# Designing a minibinder against a nucleotidyl transferase domain

The target is polymerase nucleotidyl transferase domain-containing protein.

Target sequence: MRKNLVDISLRLHKEKRKYFENYKIYCKRIKEIAESILGEVKVLVFGSVIKNKHQPTSDIDVLIISENLPQNFDERARIRTEIKSKIAPFSPFQIHLSTPEEFDNWYKNFLKDEYEEV

Starting binder sequence: MSEMLRRFRRRFNSLVRELRRLLEAVESDDDDEVDDESLPKIALLKSSIKDVVHDFRFFFQFFSSYNGGGGVSEEDIEYLIFLIRFKRNFLN

Structure prediction before any mutation:
Amino acid sequence: MRKNLVDISLRLHKEKRKYFENYKIYCKRIKEIAESILGEVKVLVFGSVIKNKHQPTSDIDVLIISENLPQNFDERARIRTEIKSKIAPFSPFQIHLSTPEEFDNWYKNFLKDEYEEV
Amino acid sequence: MSEMLRRFRRRFNSLVRELRRLLEAVESDDDDEVDDESLPKIALLKSSIKDVVHDFRFFFQFFSSYNGGGGVSEEDIEYLIFLIRFKRNFLN
Repeated sequence: MRKNLVDISLRLHKEKRKYFENYKIYCKRIKEIAESILGEVKVLVFGSVIKNKHQPTSDIDVLIISENLPQNFDERARIRTEIKSKIAPFSPFQIHLSTPEEFDNWYKNFLKDEYEEV
Repeated sequence: MSEMLRRFRRRFNSLVRELRRLLEAVESDDDDEVDDESLPKIALLKSSIKDVVHDFRFFFQFFSSYNGGGGVSEEDIEYLIFLIRFKRNFLN
């Protein structure tokens, strides 16, 4: 029984390796997908992947900044799911959505200079 | 804050319940280890639950800063800690 759960975890981690090795290409695609939904966006990549310190359980954190984000929490969740579904089924990308105001008030101080612009 | 917390809890519980249901279905199938249809659904559910955890962390920190901490209870802090541990232990 639990053998299938272990197999799922191992297969998911194996599938993630190519995304870490090629994350810049996939982040450019994420930006294109986000543009089709939200219009003009700014996209930043941060976290352990840009420091070359990622582990098999790591995520690739992608921040999408847009003036056109809805305020409604449930609608933001739908947008994130739509973006993820168009990337790939096994991707390690964690999508974060932010308005420019939210970026200036929160993410900017959290990230400092530890990000790459796509 | 209480209403927002209840919405987060409902969303989180619903997604976890669906993930558990799908994993149990995969465990009962002895034909193939995991089929091509089930694995992408599992991955998307895990990712969606991570989104809910992130949204709670964002709103928690935003409201803490805005209100000077006045609207944040020890129960909210304990729930945040639970969500962070859940993500680390079960979604990665």

All structures and binding effects described here are predicted by computation, not measured in a laboratory.

## Along the binder's second helix

Problem: Is the variant with binder mutations leucine 39 to methionine and phenylalanine 58 to leucine worth synthesizing for tighter binding?

Solution: No, it is predicted to bind worse, so the starting design remains the current lead. On its second helix, Leu39 rests against target Ile8, Arg11, Leu12 and Phe90, and Phe58 against target Glu102, Trp106 and Tyr107. Both replacements are hydrophobic too, yet the variant has no reliable bound structure, and the contacts do not explain why.

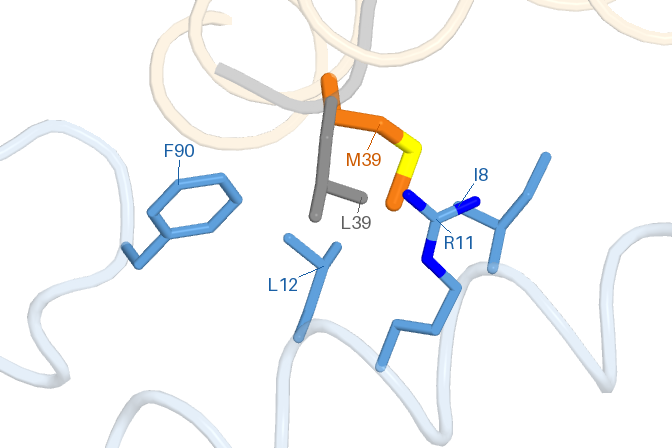
Leucine 39 to methionine, with the old side chain gray, the new one orange, and target Ile8, Arg11, Leu12 and Phe90 blue. Throughout, dashed lines are the polar contacts of just the one model drawn; some don't hold up in repeat predictions, and the text doesn't count them.

Problem: Verdict on aspartate 36 to arginine, leucine 39 to glutamine and leucine 44 to methionine?

Solution: Predicted to be detrimental. In the current lead, Asp36 grazes target Arg11 and Leu44 lies against target Thr81; the variant cannot be placed with confidence. A polar amide may suit the greasy surroundings of binder position 39 poorly, and the new arginine may repel target Arg11.

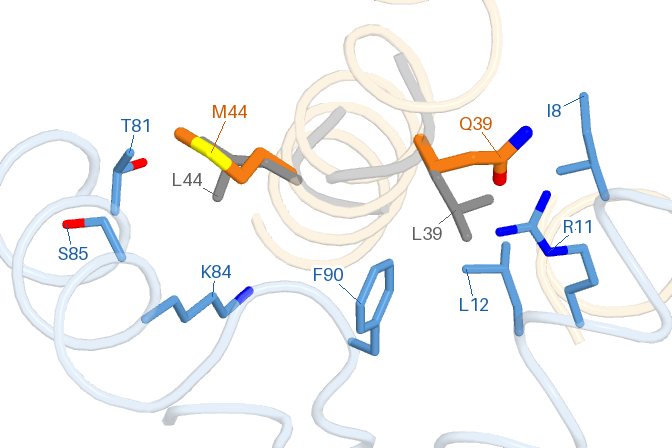
Leucine 39 to glutamine and leucine 44 to methionine, overlaid on the earlier pose near target Ile8, Leu12, Thr81 and Phe90.

Problem: What consequence do leucine 39 to methionine, phenylalanine 58 to leucine and phenylalanine 59 to tyrosine have for binding?

Solution: Predicted binding becomes weaker. Binder Phe59 normally meets target Phe73, and tyrosine adds a hydroxyl to that nonpolar pairing. No dependable complex emerges, but the other two mutations already have that effect without it, so tyrosine's role is unclear.

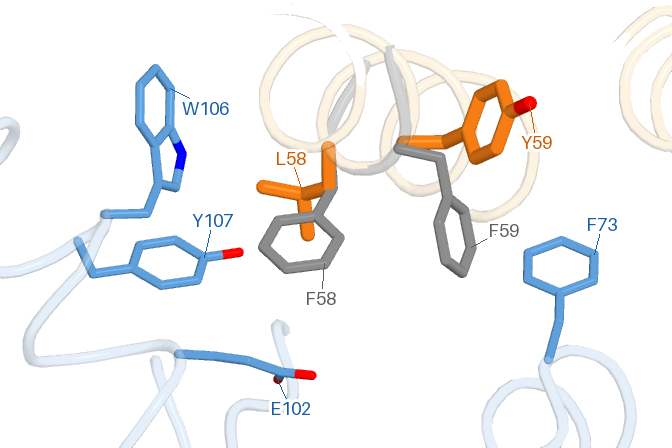
Phenylalanine 58 to leucine and phenylalanine 59 to tyrosine, overlaid on the earlier pose near target Phe73, Glu102, Trp106 and Tyr107.

Problem: Do leucine 39 to tyrosine and aspartate 51 to leucine strengthen or weaken the complex?

Solution: They are predicted to weaken it. Binder Asp51 forms salt bridges with target Arg80 and Lys84 and a hydrogen bond with Gln94, which a leucine side chain cannot supply. The variant's placement is uncertain, but a greasy group among these polar residues, or tyrosine's bulk at 39, could be responsible.

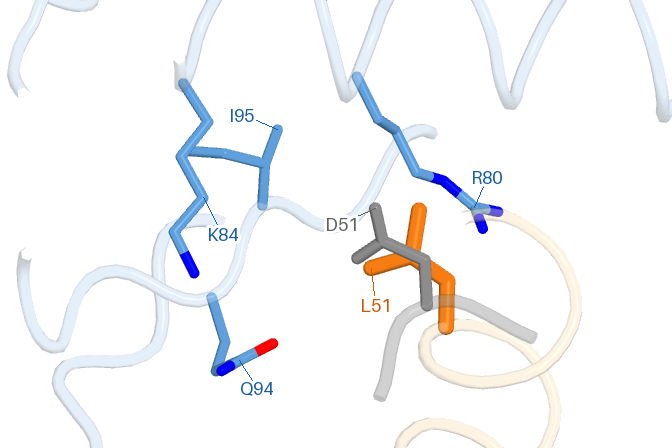
Aspartate 51 to leucine, beside target Arg80, Lys84, Gln94 and Ile95.

## Around target Trp106, Arg80 and the amino terminus

Problem: Label the variant with aspartate 29 to serine, glutamine 61 to glycine and phenylalanine 62 to methionine as gain, loss or neutral.

Solution: A predicted gain, and it becomes the current lead. Packing against target Trp106 passes from binder Gln61 to Met62, where phenylalanine had no steady contact. Flexible methionine may fit the indole ring more easily, though its effect is not isolated. In the binder's loop, Ser29 gives up a marginal contact with target Asn4.

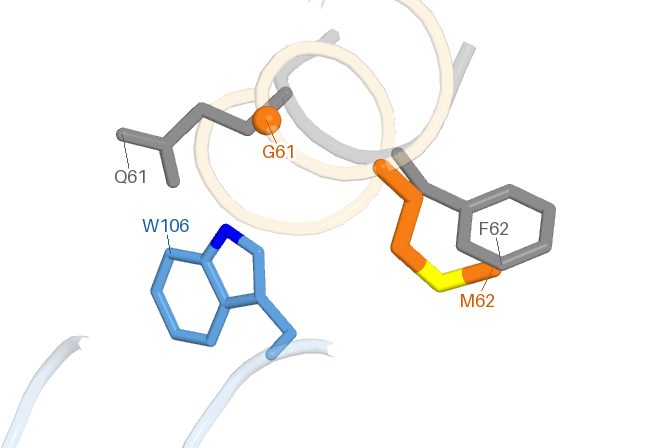
Phenylalanine 62 to methionine and glutamine 61 to glycine, beside target Trp106.

Problem: Is the variant with glutamate 27 to methionine, arginine 57 to lysine and methionine 62 to arginine worth making for tighter binding?

Solution: Probably not; predicted binding is about the same, and the current lead stays. Binder Arg62 trades packing on target Trp106 for a salt bridge with Glu102. Binder Met27 touches target Asn4 and Leu5 instead of Met1 and Leu5, while Lys57 loses a faint contact with target Trp106. These exchanges may cancel.

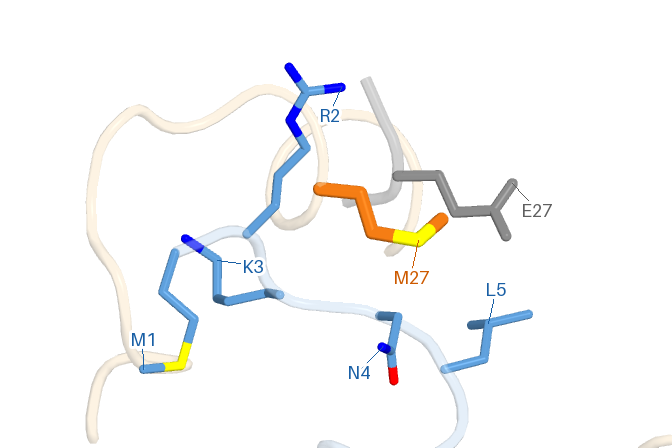
Glutamate 27 to methionine, near target Met1 through Leu5.

Problem: Verdict on aspartate 55 to serine with phenylalanine 58 to tyrosine?

Solution: Strongly detrimental in the prediction. No trustworthy bound arrangement remains. Serine cannot replace the salt bridge from binder Asp55 to target Arg80, and tyrosine needs room and a partner for its hydroxyl near target Trp106 and Tyr107. Either could matter.

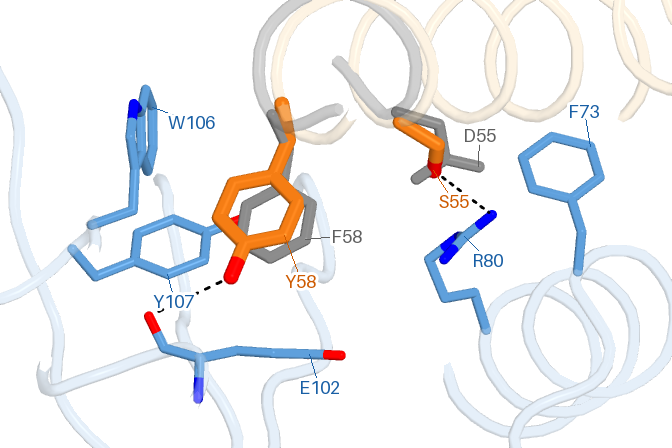
Phenylalanine 58 to tyrosine and aspartate 55 to serine, with target Phe73, Arg80, Glu102, Trp106 and Tyr107.

Problem: How do aspartate 51 to glycine and serine 65 to lysine affect binding?

Solution: Predicted binding becomes stronger, and both mutations join the current lead. Binder Gly51 gives up aspartate's salt bridges but makes a backbone hydrogen bond with target Arg80. Binder Lys65 hydrogen-bonds to the backbone of target Asn105, where serine had no steady partner, and binder Leu44 gains packing on target Lys84 and Ser85. Glycine may let the helix settle closer, or lysine's reach may supply the benefit.

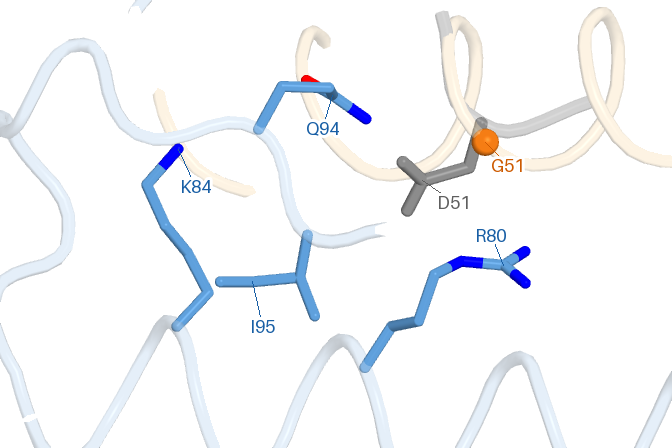
Aspartate 51 to glycine, beside target Arg80, Lys84, Gln94 and Ile95.

Problem: Do glutamate 27 to phenylalanine, aspartate 35 to glutamate and glycine 61 to threonine strengthen or weaken the complex?

Solution: Neither, by prediction, so none is kept. Binder Phe27 extends its packing from target Leu5 to Lys3, Asn4 and Ile8. Binder Glu35 retains a salt bridge to target Lys3 and adds Arg11, while Thr61 leans on target Trp106. Extra contacts do not necessarily improve a design.

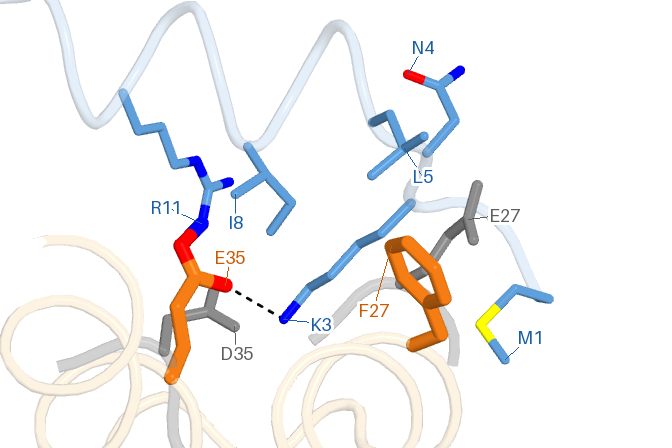
Glutamate 27 to phenylalanine and aspartate 35 to glutamate, near target Lys3, Asn4, Leu5, Ile8 and Arg11.

## The binder's first helix and its neighbors

Problem: Is arginine 7 to lysine, with leucine 39 to aspartate and phenylalanine 58 to tyrosine, a gain, a loss or neutral?

Solution: A large predicted loss. The variant finds no convincing position on the target. Binder Arg7 only skims target Asn72 and Asp74, so suspicion falls on the other mutations. Aspartate puts a charge where leucine covers target Phe90, and binder Tyr58 again accompanies a steep decline.

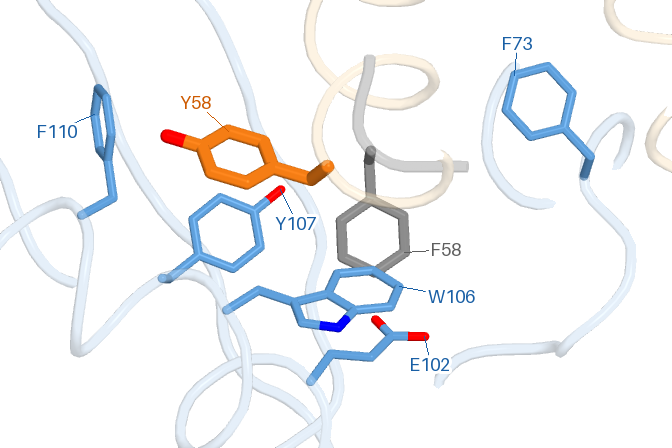
Phenylalanine 58 to tyrosine, among target Phe73, Glu102, Trp106, Tyr107 and Phe110.

Problem: For tighter binding, is it worth synthesizing glutamate 27 to tyrosine with serine 29 to glutamine?

Solution: No, this variant is expected to bind worse. Binder Glu27 rests on target Leu5 and Ser29 brushes target Lys3, whereas neither replacement holds a steady contact. The salt bridge from binder Asp35 to target Lys3 also disappears, suggesting a looser hold on the target's amino terminus.

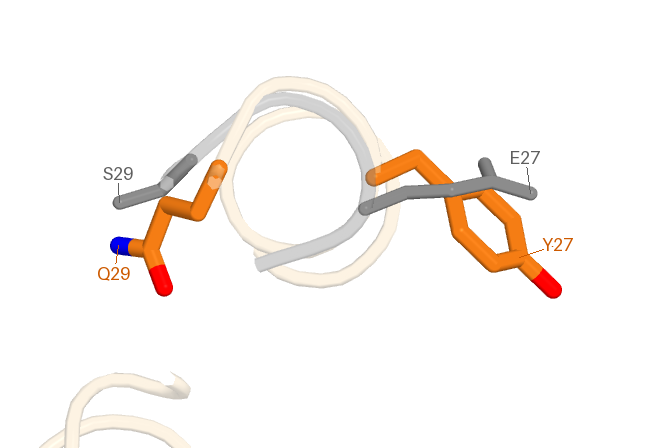
Glutamate 27 to tyrosine and serine 29 to glutamine, with the old binder overlaid on the new pose and no target residue near enough to draw.

Problem: Verdict on glutamate 24 to proline and leucine 44 to asparagine?

Solution: Predicted to be highly detrimental. Binder Glu24 has no lasting target contact, but proline can disrupt the first helix. Polar asparagine, meanwhile, is a doubtful substitute for binder Leu44 against target Lys84, Ser85 and Pro89. With no reliable complex to inspect, both explanations remain open.

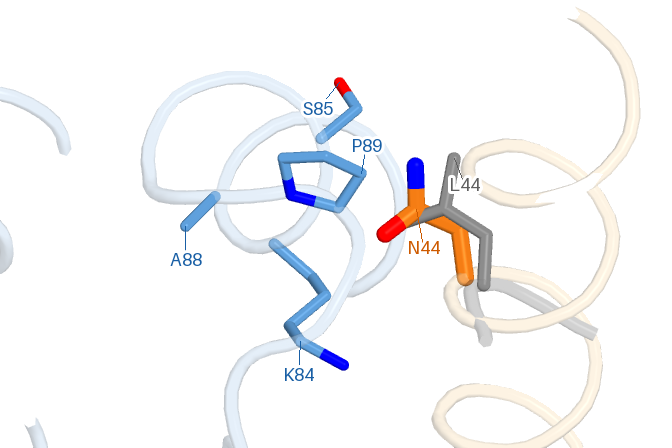
Leucine 44 to asparagine, beside target Lys84, Ser85, Ala88 and Pro89.

## The charged center and its hydrophobic flanks

Problem: What do aspartate 31 to asparagine and aspartate 55 to arginine do to binding?

Solution: Predicted binding becomes much weaker. The variant has no well-defined docking position. Binder Asp31, in a loop, hardly reaches target Lys3, but Asp55 lies against target Phe73 and pairs with target Arg80. Reversing the charge at 55 probably turns attraction into repulsion.

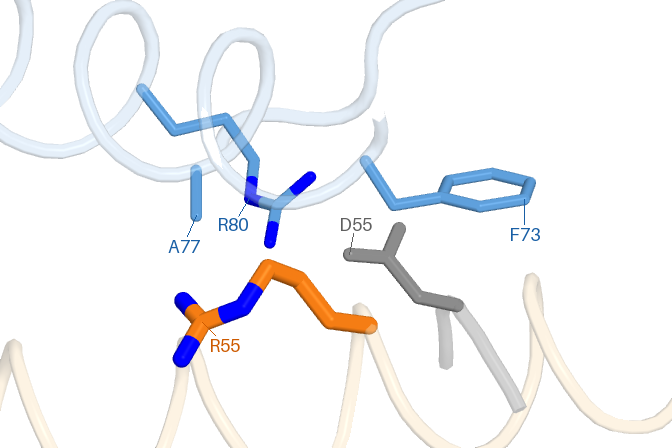
Aspartate 55 to arginine, overlaid on the earlier pose near target Phe73, Ala77 and Arg80.

Problem: Do leucine 39 to lysine and lysine 50 to arginine strengthen or weaken the complex?

Solution: They are predicted to weaken it greatly. Binder Lys50 forms a salt bridge with target Asp59 and lies along Gln94; arginine keeps the charge but changes the shape. Bringing a charge to binder position 39, against target Phe90, seems the harsher change, although the variant's geometry is too uncertain to tell.

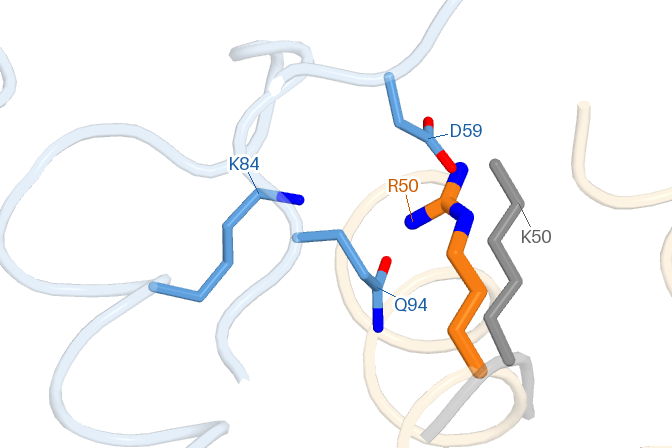
Lysine 50 to arginine, overlaid on the earlier pose near target Asp59, Lys84 and Gln94.

Problem: Label valine 26 to proline, leucine 39 to phenylalanine and phenylalanine 58 to lysine, taken together, as gain, loss or neutral.

Solution: A predicted loss. Binder Pro26 loses valine's packing on target Ile8, although Phe39 spreads from target Phe90 to Lys3, Ile8 and Arg11. Binder Lys58 pairs with target Glu102 but approaches the like-charged Arg76, and binder positions 58 and 59 both lose target Phe73. Repulsion and lost packing may outweigh the additions.

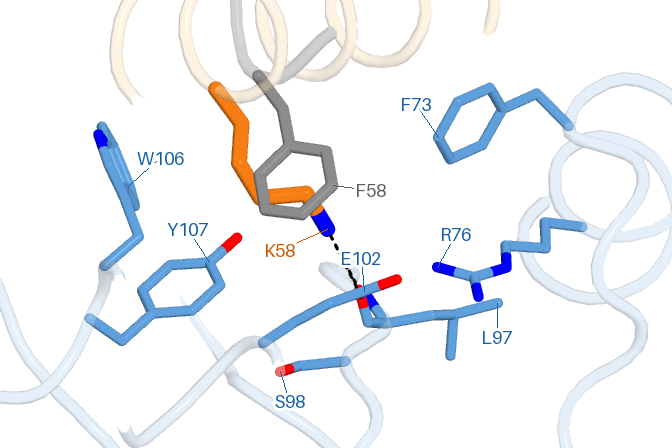
Phenylalanine 58 to lysine, among target Phe73, Arg76, Leu97, Glu102, Trp106 and Tyr107.

Problem: Does lysine 50 to tyrosine with glycine 51 to glutamate merit synthesis as a tighter binder?

Solution: No, it is predicted to bind far worse. Tyrosine cannot keep the salt bridge to target Asp59, and glutamate adds bulk where binder Gly51 meets target Arg80. Lost charge pairing or crowding could explain why no credible complex appears.

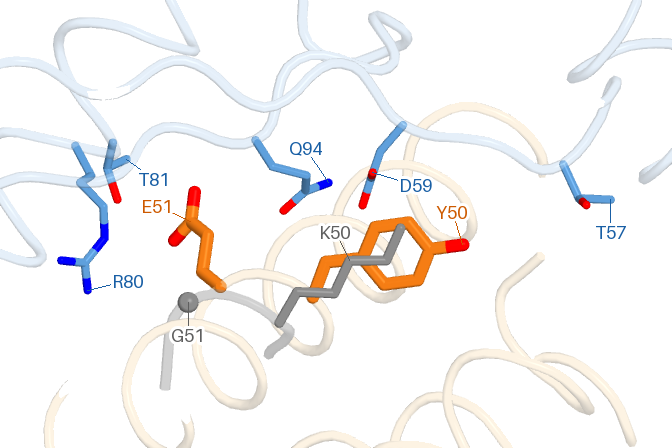
Lysine 50 to tyrosine and glycine 51 to glutamate, near target Thr57, Asp59, Arg80, Thr81 and Gln94.

Problem: Verdict on leucine 39 to methionine and phenylalanine 58 to leucine in the current lead?

Solution: Predicted to be strongly beneficial, and both are carried forward. Binder Met39 reaches target Ile8, Arg11, Leu12 and Phe90, where leucine by now packs only on Phe90. Binder Leu58 releases target Phe73 but keeps Glu102, Trp106 and Tyr107. Farther along, binder Met62, Lys65 and Tyr66 gain contacts with target Glu102, Asn105 and Glu101, respectively.

The same pair fares worse in the starting design. The intervening mutations presumably change how the helix sits, and thus which side chains fit.

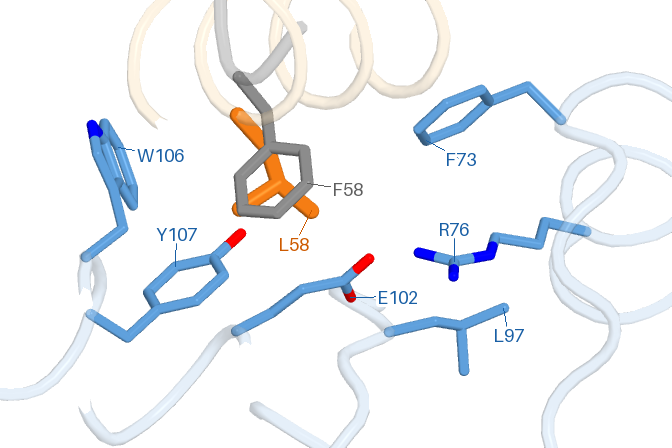
Phenylalanine 58 to leucine, among target Phe73, Arg76, Leu97, Glu102, Trp106 and Tyr107.

Problem: What consequence do arginine 11 to lysine and leucine 44 to methionine, both on the binder, have for binding?

Solution: Essentially none is predicted, so the current lead stays. Binder Lys11 loses arginine's salt bridge to target Asp74 and packing on Ala77, but also avoids the like charge of Arg78. Binder Met44 keeps target Lys84, Ser85 and Pro89 and adds Thr81. The changes plausibly balance.

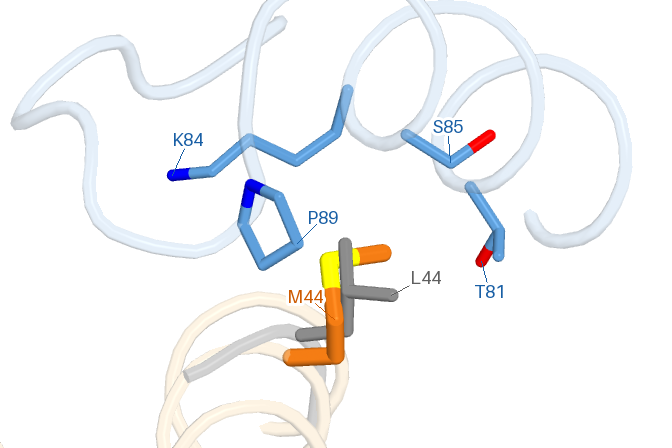
Leucine 44 to methionine, beside target Thr81, Lys84, Ser85 and Pro89.

Problem: Do valine 26 to threonine and leucine 58 to isoleucine strengthen or weaken the complex?

Solution: They weaken it sharply in the prediction. The binder's placement becomes unreliable. Threonine brings a hydroxyl to valine's contact with target Ile8, while isoleucine branches closer to the backbone than leucine and may fit poorly against target Trp106 and Tyr107. Their effects cannot be separated.

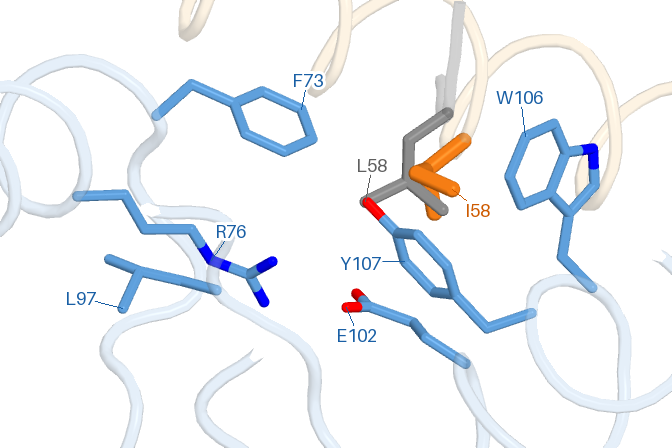
Leucine 58 to isoleucine, among target Phe73, Arg76, Leu97, Glu102, Trp106 and Tyr107.

## The whole interface

The best design combines aspartate 29 to serine, leucine 39 to methionine, aspartate 51 to glycine, phenylalanine 58 to leucine, glutamine 61 to glycine, phenylalanine 62 to methionine and serine 65 to lysine. It is predicted to bind far better than the start, with a confidently modelled interface.

Final binder sequence: MSEMLRRFRRRFNSLVRELRRLLEAVESSDDDEVDDESMPKIALLKSSIKGVVHDFRLFFGMFSKYNGGGGVSEEDIEYLIFLIRFKRNFLN

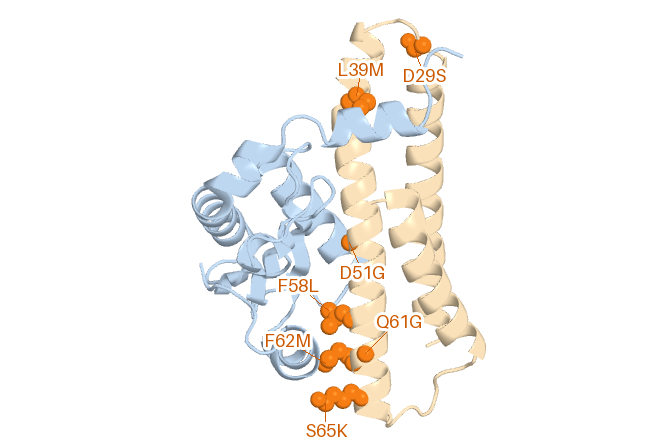
The final complex, with the target pale blue, the binder pale orange and side chains that differ from the start as orange spheres.

The predictions favor a binder helix with hydrophobic groups on both sides of a polar center. On one side, Met39 covers target Ile8, Leu12 and Phe90, supported by binder Val26 and leucine or methionine at 44. On the other, Leu58 meets target Trp106 and Tyr107, Phe59 meets target Phe73, and the long side chains of Met62 and Lys65 reach target Asn105. Between them, binder Lys50 and Asp55 complement target Asp59 and Arg80, with a small glycine at binder position 51.

Although the mutations come in combinations, the predictions argue against polar or charged residues at binder position 39, tyrosine, lysine or isoleucine at 58, proline in the first helix, and loss of the charges at 50 and 55. They favor the binder's Met39 and Leu58 pair only with the earlier retained mutations in place, so a rejected mutation can deserve another look once its surroundings change.